The target was a cupin 2 conserved barrel domain protein.

Target sequence: MFYKGEDEGYRQPLAGISQKTLVYGKESLLTEFRLSRGSHLPQHSHPQEQTGYMVSGRMLLSIGSEEFEAERGDSWCIPGGVEHGALILEDSVAVEIFSPIRTDYIP

Starting nanobody, numbered sequentially along the chain: EVQLLESGGGEVQPGGSLRLSCAASGFTISNYIMSWYRQAPGKQREWVSTILKGGKTYYAESVKGRFTISRDNAKNTLYLQMSSLRAEDTAVYYCAAINLTAGVDDPTEYWGQGTLVTVKP

All structures and binding effects described here were computed, and none was measured in an experiment.

The first candidate carried P107Q and E109W in the binder's CDR3, and predicted binding was reduced. P107 had made no stable contact, and E109 had only grazed target L87. The variant could not be placed reliably, so contacts did not explain the loss. The starting design remained the reference, the best design so far.

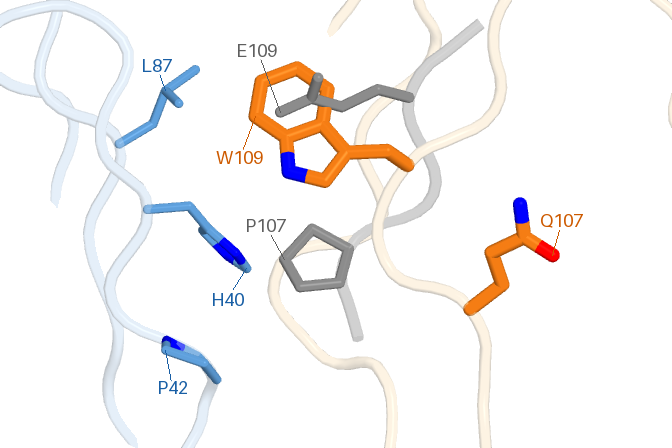
E109W and P107Q near target H40, P42 and L87, with old side chains gray, new ones orange and target residues blue. Only one of the repeated predictions is pictured each time, with dashes for its possible hydrogen bonds; the discussion ignores those that don't recur across predictions.

Pairing I98V with P107L was computed to be unfavorable. Binder I98 had rested against target L87, while P107 had no steady partner. With no dependable model of the new complex, the effects of shortening one side chain and removing the proline could not be separated.

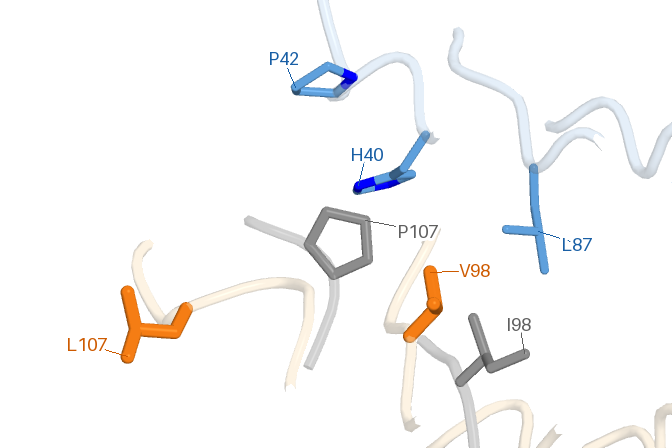
I98V and P107L beside target H40, P42 and L87.

Y58R in CDR2 with T101E in CDR3 was predicted to be severely damaging. Y58 had packed against target E69, and T101 had brushed target Q43 and G64. The new geometry was uncertain, but each added charge may have met a like charge, from target R58 and E67 respectively.

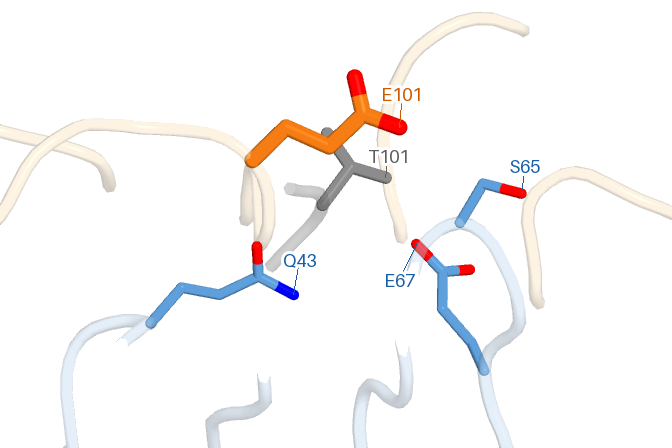
T101E overlaid on the reference pose, with target Q43, S65 and E67.

With I33T and D106E, predicted binding was reduced. I33 in CDR1 had lain against target L60 and E67, whereas D106 had no lasting contact. A smaller, polar threonine might cover that leucine less well, although no reliable structure was available to support this.

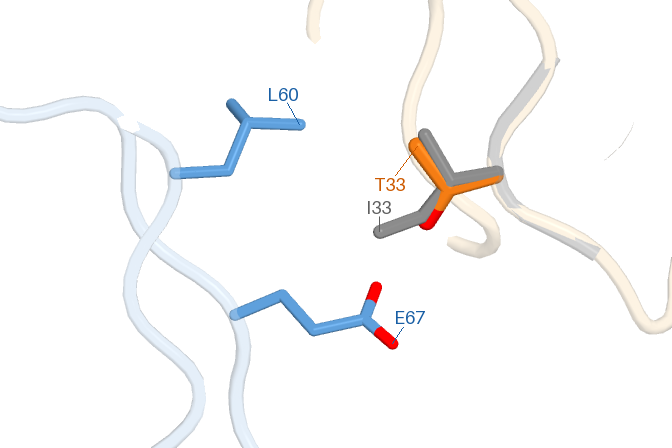
I33T overlaid on the reference pose, with target L60 and E67.

The combination of Y59Q and T101Y was computed to be unfavorable. Both original residues had been peripheral, Y59 just reaching target R58 and T101 skimming target Q43 and G64. The variant's placement was unresolved, and the cause stayed unclear.

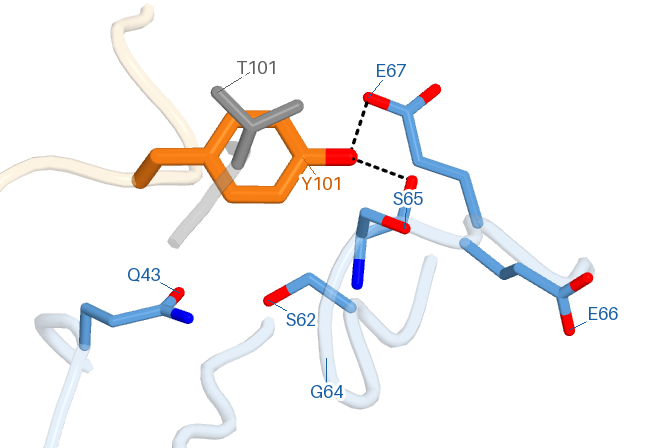
T101Y with target Q43, S62 and G64 through E67.

The adjacent CDR3 substitutions T101Q and A102L sharply reduced predicted binding. Both positions had lightly touched target Q43. Enlarging them together may have disturbed the loop's fit, but the new contacts could not be established.

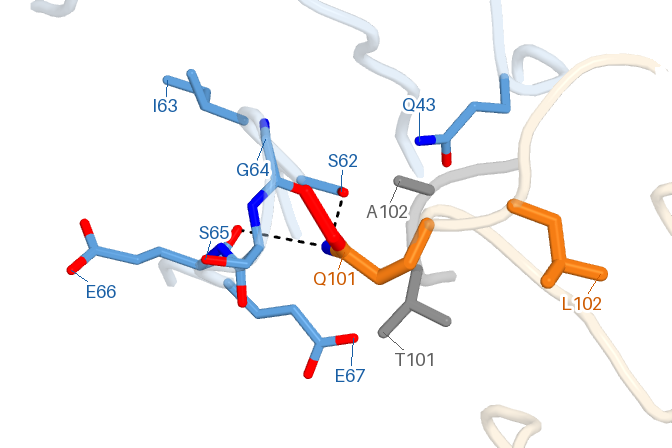
T101Q and A102L with target Q43 and S62 through E67.

L100Q with E109Y was predicted to be highly damaging. Binder L100 had nestled among target L60, S62, A86 and L87, its backbone hydrogen bonding to target Q43 and S62, while E109 had been marginal. No trustworthy pose emerged, though a polar amide would plausibly suit this largely nonpolar patch poorly.

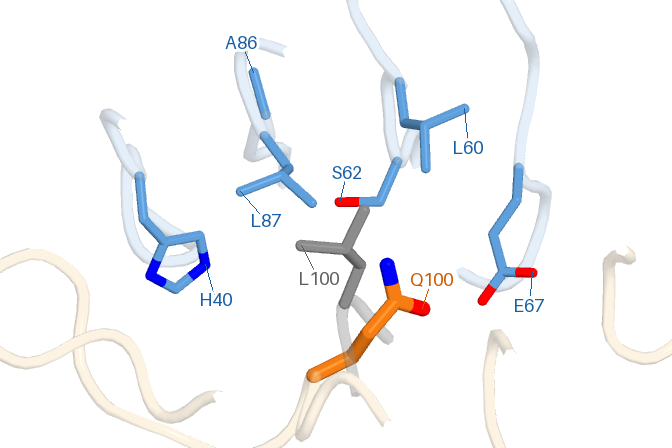
L100Q overlaid on the reference pose, with target L60, S62, A86 and L87.

With T50L in CDR2 and T101S in CDR3, predicted binding was improved. T50 had scarcely reached target L60, whereas L50 packed against target L89. S101 turned a glancing contact with target Q43 into a hydrogen bond. Either the added nonpolar contact or the polar one could have helped, and both substitutions entered the reference.

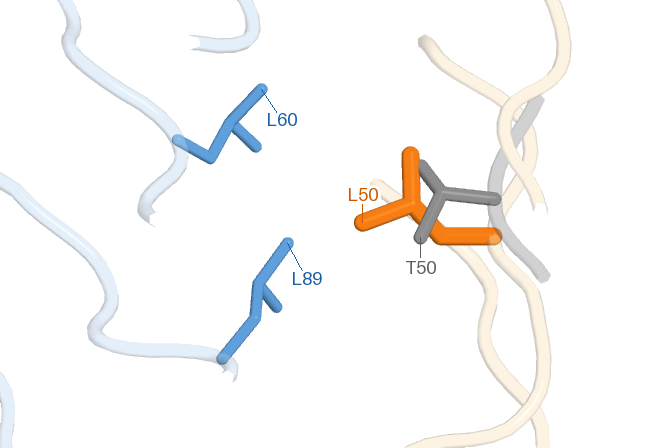
T50L beside target L60 and L89.

The CDR2 pair L52M and Y58E was computed to be strongly unfavorable. L52 had leaned on target L60 and E67, and Y58 on target E69. The candidate had no well-defined pose, but repulsion between the new glutamate and target E69 was a reasonable suspect.

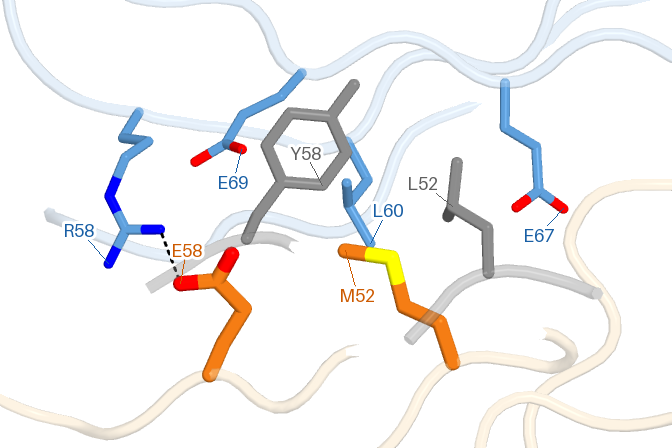
L52M and Y58E with target R58, L60, E67 and E69.

I33Y together with L100S greatly reduced predicted binding. Both original side chains had covered target L60, with I33 also meeting target E67 and L100 meeting target S62 and L87. Serine may have left this patch underfilled, or tyrosine may have crowded it. The model was too uncertain to decide.

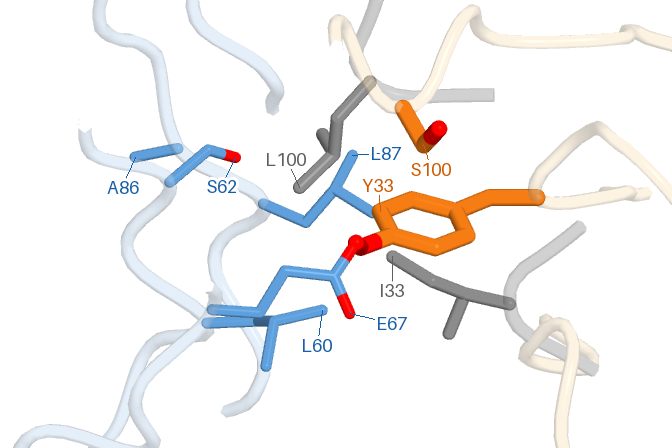
L100S and I33Y with target L60, S62, E67, A86 and L87.

Y58V combined with T108S in CDR3 was predicted to be advantageous. Valine kept the packing against target E69, suggesting that this contact needed no aromatic ring. S108 largely gave up threonine's packing against target H40 and lost its hydrogen bond there. Elsewhere, binder Q44, L50 and K53 gained packing against target R37, L60 and E67, respectively, so the benefit may have come from a resettling of the whole interface. This candidate became the reference.

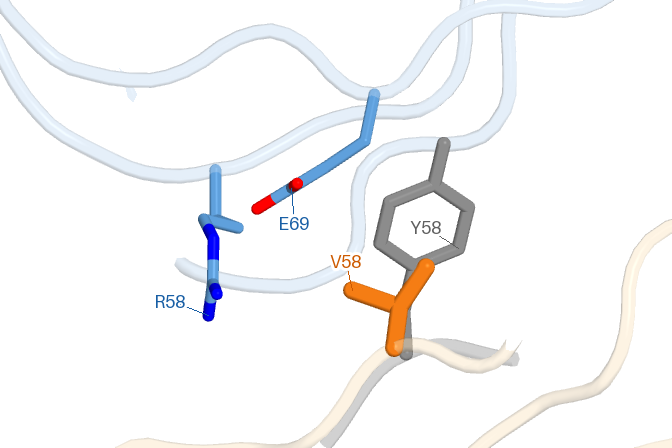
Y58V beside target R58 and E69.

K53R and the reversion S101T left predicted binding essentially unchanged. In CDR2, arginine preserved lysine's salt bridge to target E67 and exchanged packing there for a hydrogen bond to the backbone of target S65. T101 packed against target Q43, which S101 by now only grazed. These conservative changes appeared to balance out, and the reference was kept.

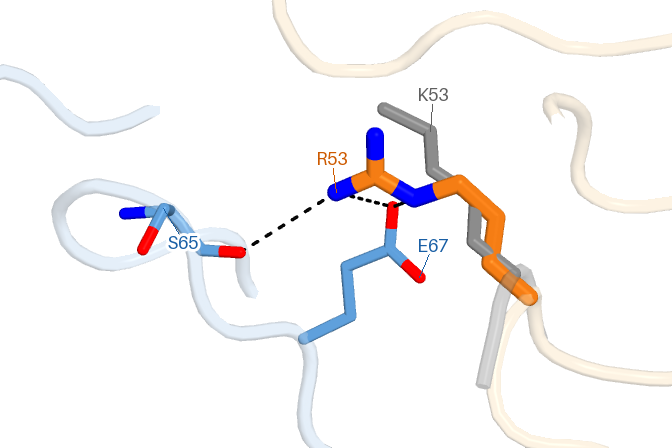
K53R beside target S65 and E67.

L100I with S101R was predicted to be tolerated, without clear gain. Isoleucine still met target L60, S62 and L87, but no longer A86. R101 reached much farther than serine, forming a salt bridge with target E67 and hydrogen bonds to the target backbone at G64, S65 and E66. However, binder I33 and K53 lost their packing against target E67, so new contacts may simply have displaced old ones. Neither substitution was carried forward.

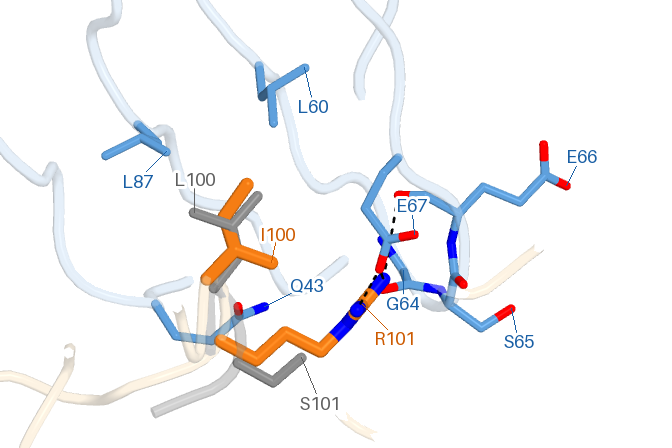
L100I and S101R with target Q43, L60, G64 through E67, and L87.

The aromatic pair I33Y and L100F was computed to be very unfavorable. Y33 kept isoleucine's partners and added a hydrogen bond to target E67. F100 spread onto target H40, Q43 and G85 but left L60, while binder K53 lost both its packing and its salt bridge with target E67. The larger rings may have bought their new contacts at the expense of more valuable ones.

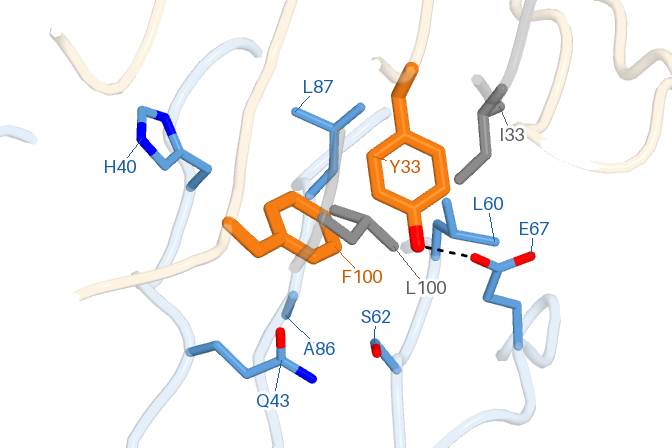
L100F and I33Y with target H40, Q43, L60, S62, E67, A86 and L87.

After L52H and V104W, predicted binding was greatly reduced. H52 stayed against target L60 and added packing and a hydrogen bond with target E67, where binder K53 lost its packing. In CDR3, W104 reached target L14 and P42, although valine had had no stable partner. These contacts did not readily explain so large a loss, though burying polar histidine against a leucine may have been costly.

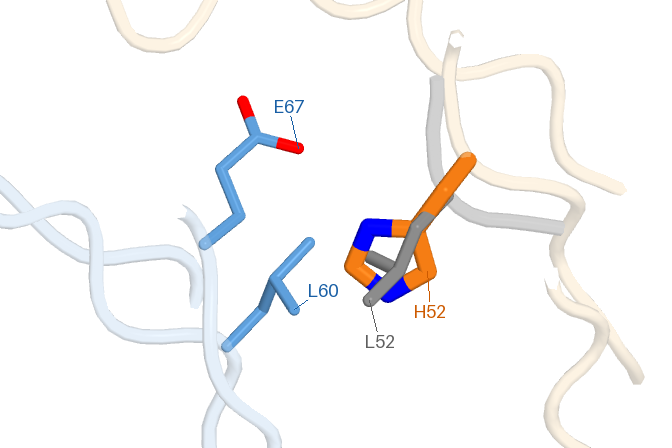
L52H beside target L60 and E67.

I98V with E109L was computed to be favorable. V98 retained target L87 and also met L60. L109 replaced glutamate's hydrogen bond to target H40 with packing against L87. Binder L100 regained a backbone hydrogen bond to target Q43, and S108 settled against target H40. Fuller nonpolar coverage of the target leucines was a plausible cause. I98V had earlier appeared in an unfavorable pair, but with another partner and background, so neither substitution could be credited alone. Both were kept.

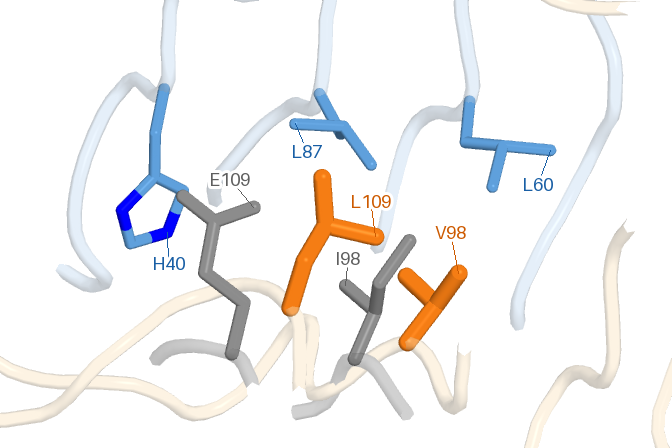
I98V and E109L with target H40, L60 and L87.

This last candidate was the best overall, carrying T50L, Y58V, I98V, T101S, T108S and E109L. Its predicted binding was greatly improved over the start, and its interface was modelled with moderate confidence.

Final sequence: EVQLLESGGGEVQPGGSLRLSCAASGFTISNYIMSWYRQAPGKQREWVSLILKGGKTVYAESVKGRFTISRDNAKNTLYLQMSSLRAEDTAVYYCAAVNLSAGVDDPSLYWGQGTLVTVKP

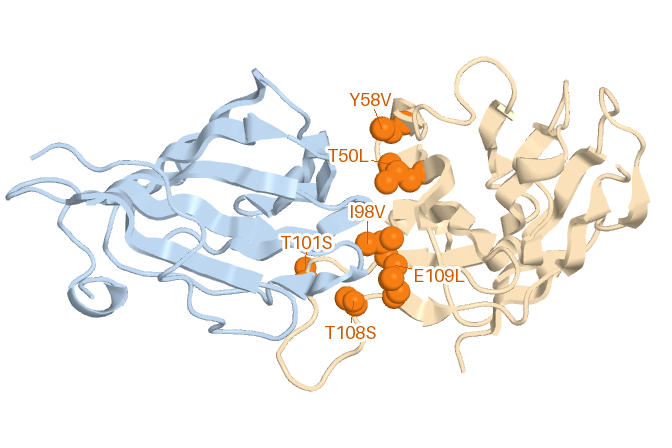
The final complex, with the target pale blue, the binder pale orange and side chains that differ from the start as orange spheres.

Overall, the predictions favored aliphatic side chains over the target's strand residues L60, L87 and L89, supplied by binder I33, L50, V98, L100 and L109. Framework W47 covered target R58, L89 and E90, while binder Q44 and S108 added packing against target R37 and H40. Around this core, the models favored a positive residue at binder position 53 to pair with target E67, and an uncharged one such as valine at position 58 beside target E69. Binder position 101 accommodated serine, threonine or arginine in the combinations tried.

Because substitutions always came in pairs, the warnings remained inferences. The predictions argued against polar or aromatic residues at binder position 100, threonine or tyrosine at 33, either charge at 58, and methionine or histidine in place of L52. Extra contacts brought no predicted gain when they came with a loss of the existing ones at target L60 or E67.